Side-chain substitutions in a minibinder against NrdR

The target is NrdR from Nitrosomonas europaea, a transcriptional repressor from a family that regulates ribonucleotide reductase genes. The site is mostly helical, with some loop and strand, and it mixes hydrophobic side chains with polar and charged ones.

Target sequence: MRCPFCGAEDTSVVDSRISEEGARIRRRRRCVECEKRFTTYETVELRFPQVIKQDGNRVEFNREKLYTSFARALHKRPVPTGQVDAAIERILQKLLGSGVQEISSRTIGEWVMQELYSLDKVAYIRFASVYRSFEDVGDFQEVIREVQSSPQNGDGPSS

The 71-residue starting binder: MTVREVLRELWAVLTDLPSDLEGEAYRRFFERNADRLRRLARALRAHGGAAAFLFFFFGEDEEEDRRRAQQ

Predicted complex (target, then binder):
């Protein structure tokens, strides 16, 4: 941490305390050059990336849109809301943990598709068939064959 | 046909996909719907394919987004 008084590159921490129910860390610092003391606070910054649309325009990430996407994909499917909420939370944690400022809607769509595969195979088929833009009935049947094969078709956690 | 109309119709067909993915019911679904699905998929590709699907499916069109964002 640079000294705010003289600009020295390093300052030493002389005390640290957790404050505000663990929400932040209060530190007392002393500049090694000018010896002045000051206090800093550390807190968590959680920022969702912006979503890049096909046309290059950016929109703020909207959790409601993500929920609506799962509701559409799972229409008439008997999937408990708790499982849907957990799937959404996993995607939110990927977004927050990525550290990126921007993410494509395609990447989010792929994460939704991965979660649907685990939640409900019929919903996965609906989503994946449109996402892959099948041109022929064989392409649509390929998605169904993927679901009908061994469960090991599910890949590990990749991006 | 607009991209919205294409997607709504395509999704309506897909929601009738049988839960039982084996044998007769699933084959009859294809027999009844294959030509319609092909036409709709081609129309979707003319509107941008997967990118248009993701844009529409997740967030509606831009006017709907503006109305909701009017805080």

All structures here are computed, as is every verdict on whether binding goes up, goes down or holds; nothing is measured. Each step modifies the incumbent, the best design so far, and is compared with it. Numbered residues belong to the binder unless marked as the target's.

The first step puts aspartate in place of Phe55, which rests against target Lys53 from helix 3. The variant ranks higher and becomes the incumbent. Aspartate keeps that contact, and a small acidic group probably suits the lysine's positive charge better than a phenyl ring does.

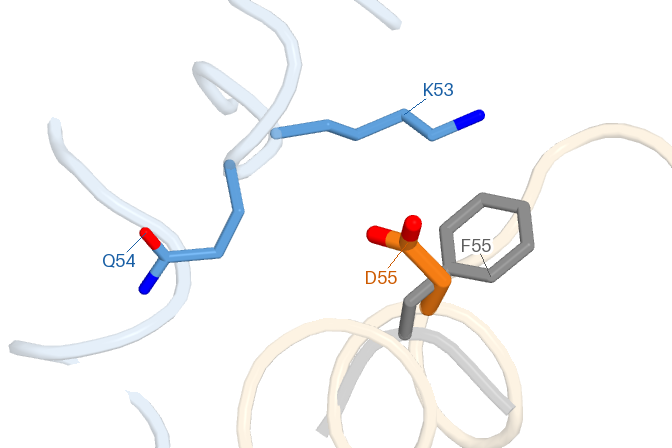
Aspartate in place of Phe55 near target Lys53 and Gln54, with the old side chain gray, the new one orange and target residues blue. Throughout, dashed lines are the polar contacts of just the one model drawn; some don't hold up in repeat predictions, and the text doesn't count them.

Next comes methionine in place of Leu54, a helix 3 residue touching target Ser105, Arg106 and Tyr131. The substitution is predicted to be harmless, but the incumbent stays. Methionine trades target Arg106 for Gly109 and keeps the other contacts, so either hydrophobic chain seems to fill the space adequately.

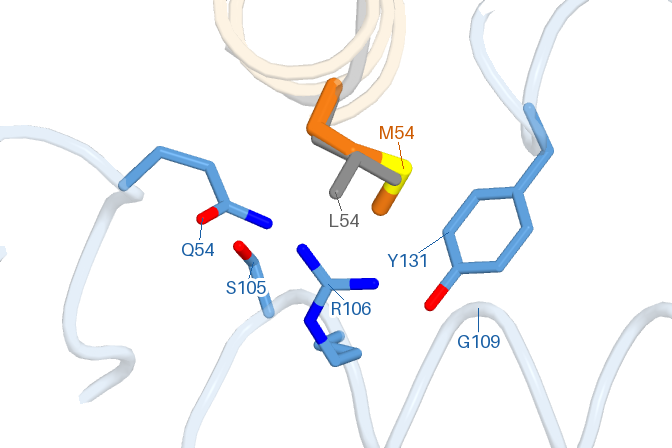
Methionine in place of Leu54, with target Ser105, Arg106, Gly109 and Tyr131.

In helix 4, alanine goes in place of Glu63, which has no lasting contact with the target. The ranking hardly moves, and glutamate is retained. Alanine finds no partner either, as expected away from the interface.

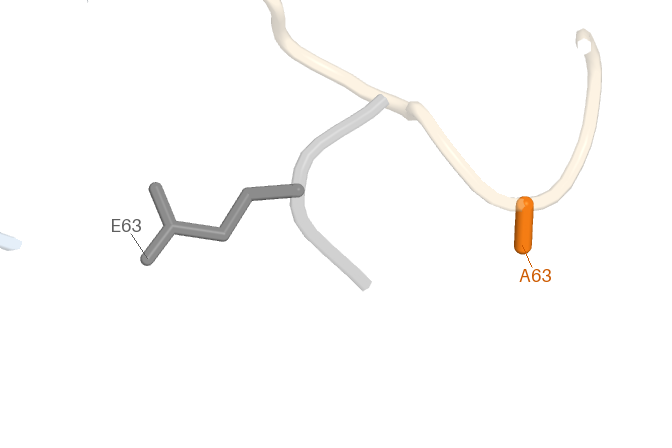
Alanine in place of Glu63, with the old binder overlaid on the new pose and no target residue close enough to draw.

The following step pairs isoleucine in place of Leu10 with glutamine in place of Glu60. The helix 1 leucine touches target Val130, while the loop glutamate forms a salt bridge with target Lys53. Predicted binding is weaker, and both are dropped. Isoleucine meets target Phe134 instead, and glutamine only grazes target Lys53 and Lys65. The lost charge pair, the altered packing or both could be responsible.

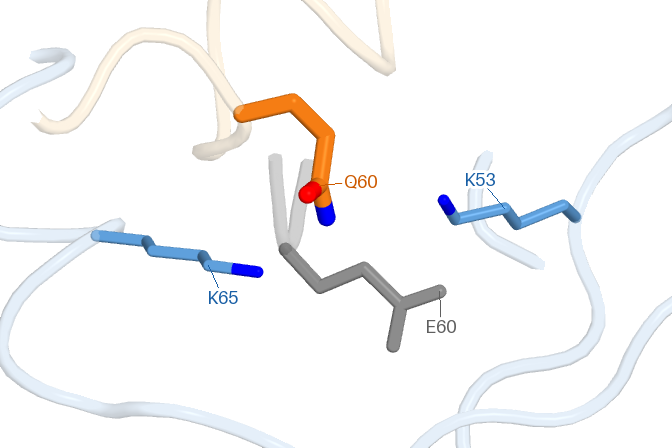
Glutamine in place of Glu60 near target Lys53 and Lys65, with the old binder overlaid on the new pose.

Glutamine then goes in place of Ala50, which lies against target Tyr131 from helix 3. The predicted effect is positive, making this the incumbent. Glutamine still touches the tyrosine and adds hydrogen bonds to its backbone and to target Arg106. These apparently outweigh losses in helix 1, where Leu10 leaves target Val130 and Trp11 gives up a hydrogen bond to the backbone of target Arg72.

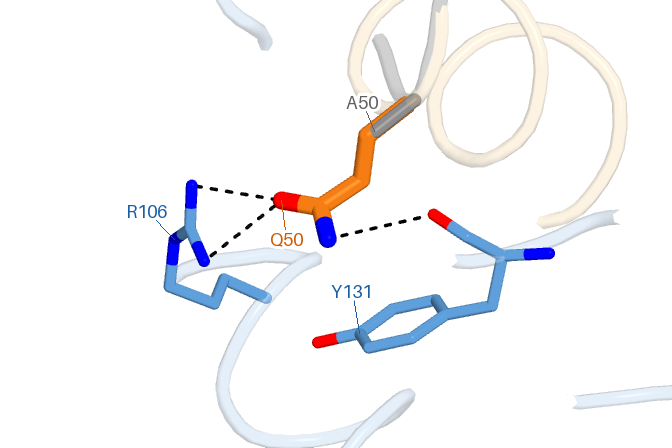
Glutamine in place of Ala50, with target Arg106 and Tyr131.

In helix 2, leucine is tried in place of Arg45, which has a salt bridge with target Glu135 and a hydrogen bond to the backbone of target Ser133. The variant ranks level with the incumbent and is set aside. Leucine touches both residues without the polar bonds, suggesting that those bonds add little here, perhaps because water competes for them.

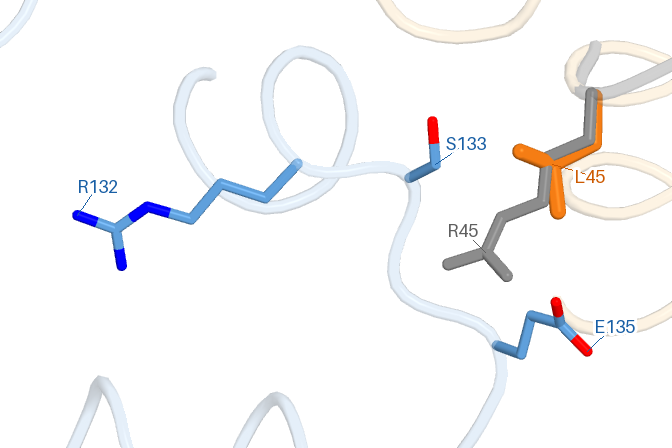
Leucine in place of Arg45, with target Arg132, Ser133 and Glu135.

Valine in place of Phe30 comes together with tryptophan in place of Phe53. Phe30, in helix 2, contacts target Val137 and Phe140; Phe53, in helix 3, contacts target Phe127, Val130 and Tyr131. Predicted binding is far weaker, and the pair is rejected. Valine only brushes target Val137 and Gln141, whereas tryptophan keeps its predecessor's partners, and Trp11 loses target Val130. One site may be underfilled or the other crowded, but the effects cannot be separated.

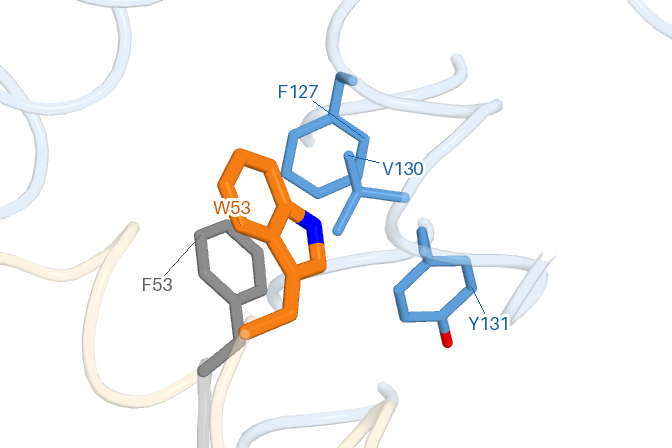
Tryptophan in place of Phe53, with target Phe127, Val130 and Tyr131.

Next is isoleucine in place of Leu14, a helix 1 residue that touches target Arg126 and Phe140 and hydrogen-bonds to that arginine through its backbone. The predicted effect is neutral, so leucine stays. Isoleucine keeps both neighbours but loses the bond, and new contacts elsewhere, including Leu10 with target Val130, may compensate.

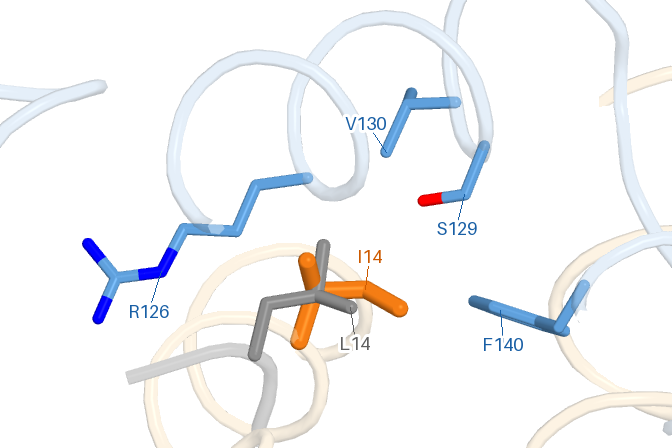
Isoleucine in place of Leu14, with target Arg126, Val130 and Phe140.

Another step combines tryptophan in place of Ala41 with alanine in place of Phe57. The old alanine touches target Glu135 from helix 2, and the phenylalanine leans on target Ser69 and Arg72 from helix 3. This variant ranks far higher and takes over as incumbent. Tryptophan spreads across target Ser129, Phe134, Glu135, Asp136, Val137 and Phe140 and hydrogen-bonds to the serine's backbone, while Ala57 scarcely reaches the target. The indole, offering a broad surface and an NH donor, is the likelier source of the gain, although neither substitution is tested alone.

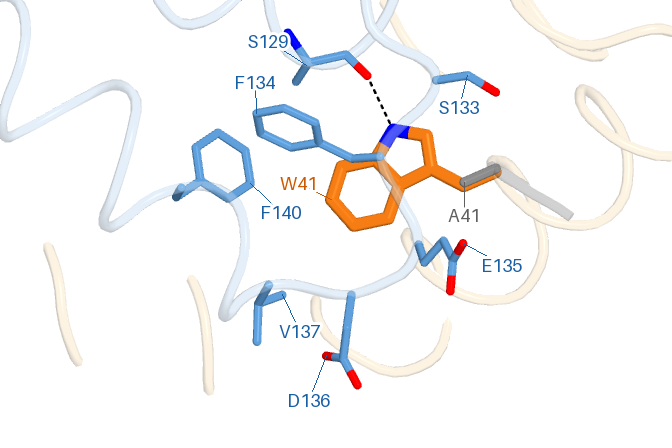
Tryptophan in place of Ala41, with target Ser129, Phe134, Val137 and Phe140.

Serine goes in place of Asp61, a loop residue in marginal contact with target Lys65. Predicted binding is essentially unchanged, and the incumbent stands. Serine has no steady partner, so the aspartate's glancing contact probably matters little.

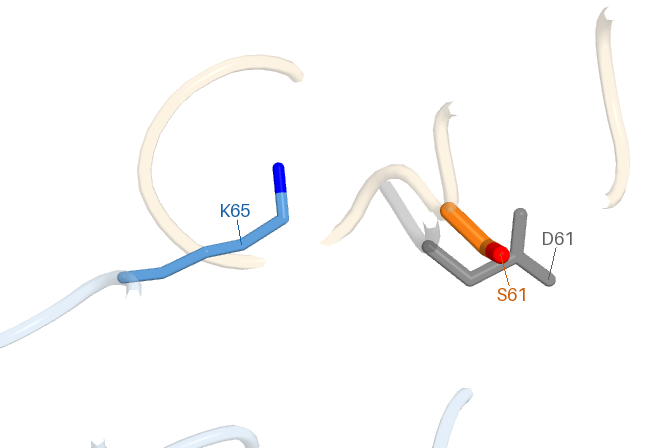
Serine in place of Asp61, with target Lys65.

Glutamate is then tried in place of Ala57, which just skims target Lys65 and Ser69. The two designs rank about equally, and alanine remains. Glutamate makes a hydrogen bond to target Ser69 and a salt bridge with target Arg72. The cost of stripping water from a charged group may cancel what these bonds provide.

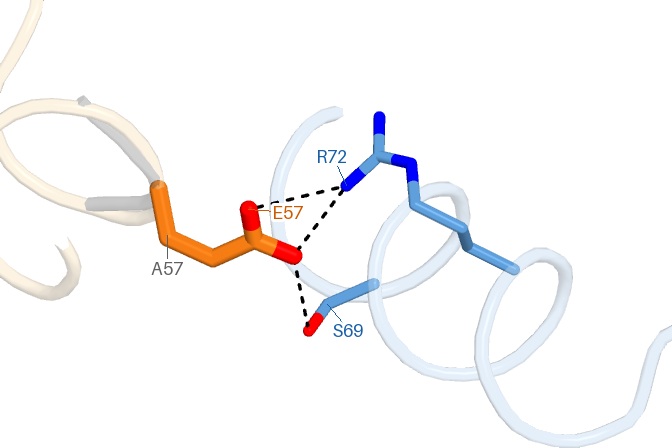
Glutamate in place of Ala57, with target Ser69 and Arg72.

Also in helix 3, tyrosine goes in place of Ala51, which sits against target Gln54. The substitution is predicted to be harmful and is discarded. Tyrosine keeps that contact and adds a hydrogen bond to target Arg106, so the contacts do not explain the drop.

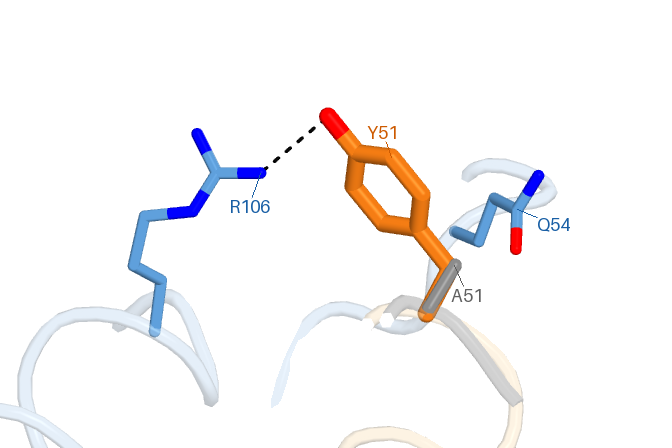
Tyrosine in place of Ala51, with target Gln54 and Arg106.

Alanine in place of Thr15 is paired with valine in place of Phe56. The helix 1 threonine touches target His75 and Lys76, and its backbone bonds to target Arg126; the backbone of Phe56, in helix 3, bonds to target Lys65. Together they are predicted to be harmless, though neither is adopted. The threonine's packing disappears, but both hydrogen bonds survive, plausibly because backbone bonds need no particular side chain.

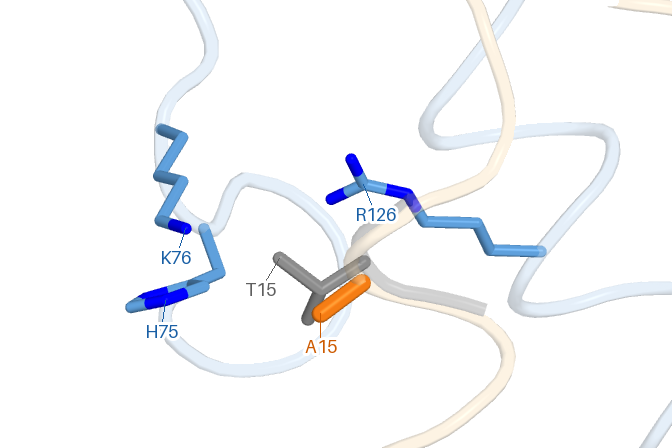
Alanine in place of Thr15, with target His75, Lys76 and Arg126.

Alanine in place of Thr15 is tried again from the same contacts, now with arginine in place of Asp65, a helix 4 residue that has no steady partner in the incumbent. The predicted effect is negligible, and the incumbent holds. Alanine retains target His75 and the backbone bond, while arginine stays off the target, which likely explains why the charge reversal is tolerated.

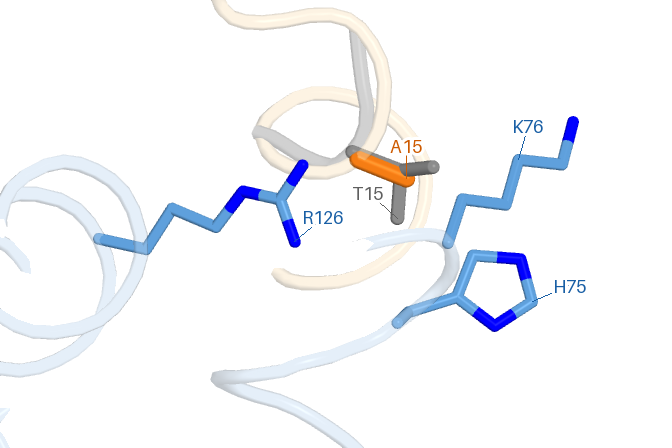
Target His75, Lys76 and Arg126 around alanine in place of the binder's Thr15.

Glycine in place of Leu21 comes with methionine in place of Gln50. The loop leucine contacts target Ile125 and Ile144, and the glutamine hydrogen-bonds to target Arg106 and the backbone of target Tyr131. The variant ranks far lower and is dropped. Glycine makes no lasting contact, and methionine touches the glutamine's partners without bonding to them. Lost hydrophobic packing, a looser loop and missing hydrogen bonds could all contribute.

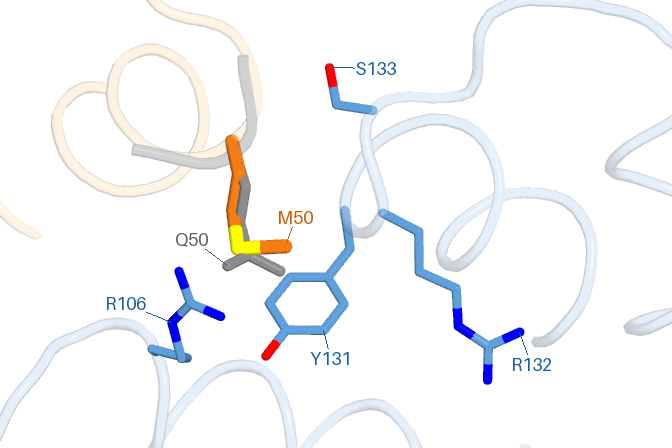
Methionine in place of Gln50, with target Arg106 and Tyr131.

Leucine now goes in place of Phe56, whose link to the target is its backbone bond with target Lys65. Predicted binding stays about the same, and phenylalanine is kept. Leucine only grazes the lysine, suggesting that neither the ring nor that bond is essential.

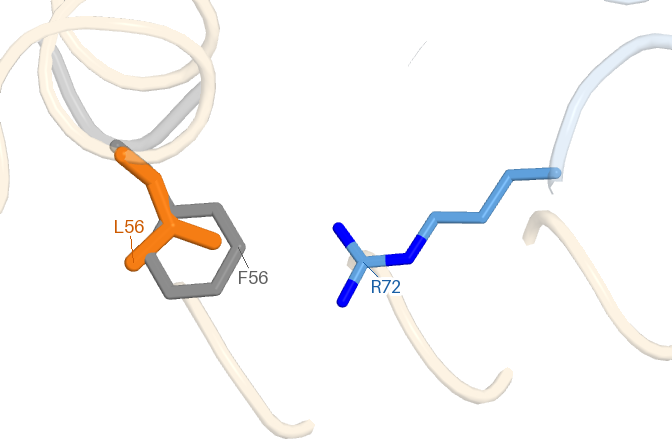
Leucine in place of Phe56, with target Arg72.

Threonine in place of Ser19 is combined with asparagine in place of Trp41. The loop serine hydrogen-bonds to target Arg77, and the tryptophan covers the patch around target Phe134, Val137 and Phe140. The predicted effect is negative, so neither is carried forward. Threonine preserves the serine's bond, but asparagine reaches only target Phe134, bonding to its backbone, and Arg38 loses its salt bridge with target Asp136. The shrunken footprint at position 41 is the more plausible cause, though it is not isolated.

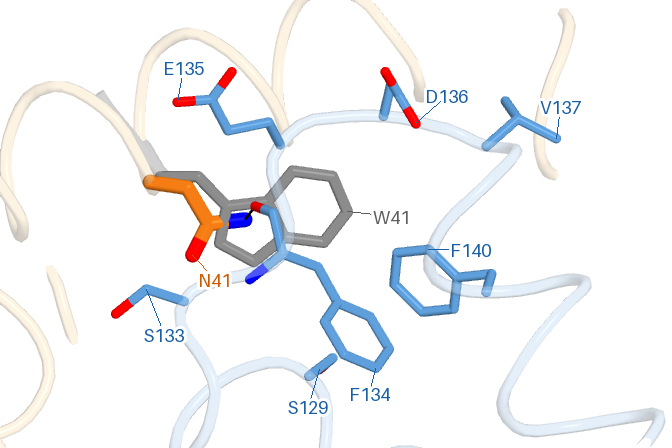
Asparagine in place of Trp41, with target Ser129, Phe134, Asp136 and Phe140.

Glutamine in place of Ser19, the partner of target Arg77, accompanies phenylalanine in place of Tyr26, which touches target Ile144 from helix 2. The pair ranks alongside the incumbent without displacing it. Glutamine loses the hydrogen bond and merely skirts target Arg77 and Val122, while phenylalanine keeps the isoleucine contact. Both the serine's bond and the tyrosine's hydroxyl appear dispensable.

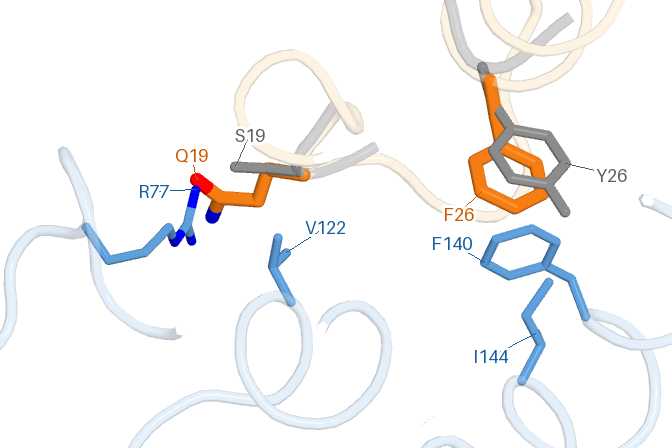
Glutamine in place of Ser19 and phenylalanine in place of Tyr26, with target Arg77, Val122, Phe140 and Ile144.

The best design overall therefore carries Trp41, Gln50, Asp55 and Ala57. It ranks far higher than the start, and its interface is predicted with confidence.

Its sequence: MTVREVLRELWAVLTDLPSDLEGEAYRRFFERNADRLRRLWRALRAHGGQAAFLDFAFGEDEEEDRRRAQQ

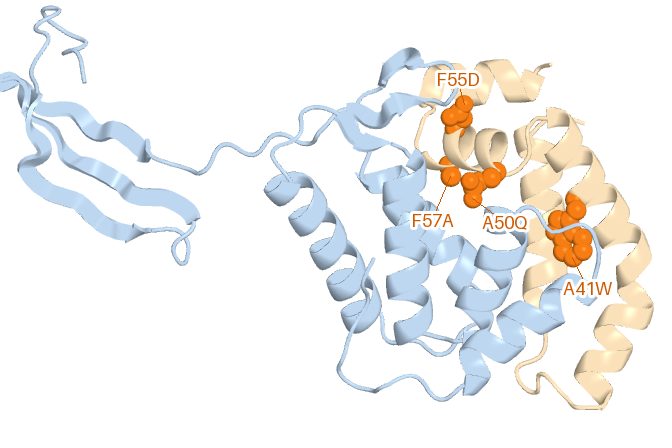
The final complex, with the target pale blue, the binder pale orange and side chains that differ from the start as orange spheres.

The predictions favor a binder that covers the target's hydrophobic surface from Ile125 to Ile144. That means tryptophan at binder position 41 against target Phe134, Val137 and Phe140, phenylalanines at 30 and 53, and leucine at 21, although the evidence for each comes from paired substitutions. Trp11 and Phe58 also make broad contact but are never varied. Positions 14, 26 and 54 accept similar hydrophobic side chains.

Around that core, the predictions favor glutamine at 50, bonding to target Arg106 and Tyr131, aspartate at 55 beside target Lys53, and alanine over tyrosine at 51. Positions 15, 19, 45, 56, 57, 61, 63 and 65 look tolerant. The changes to avoid are those found in the lower-ranked variants: shrinking 21, 30 or 41, enlarging 51 or 53, removing the amide at 50, and combining isoleucine at 10 with loss of the charge at 60. An added hydrogen bond or salt bridge does not by itself ensure stronger predicted binding.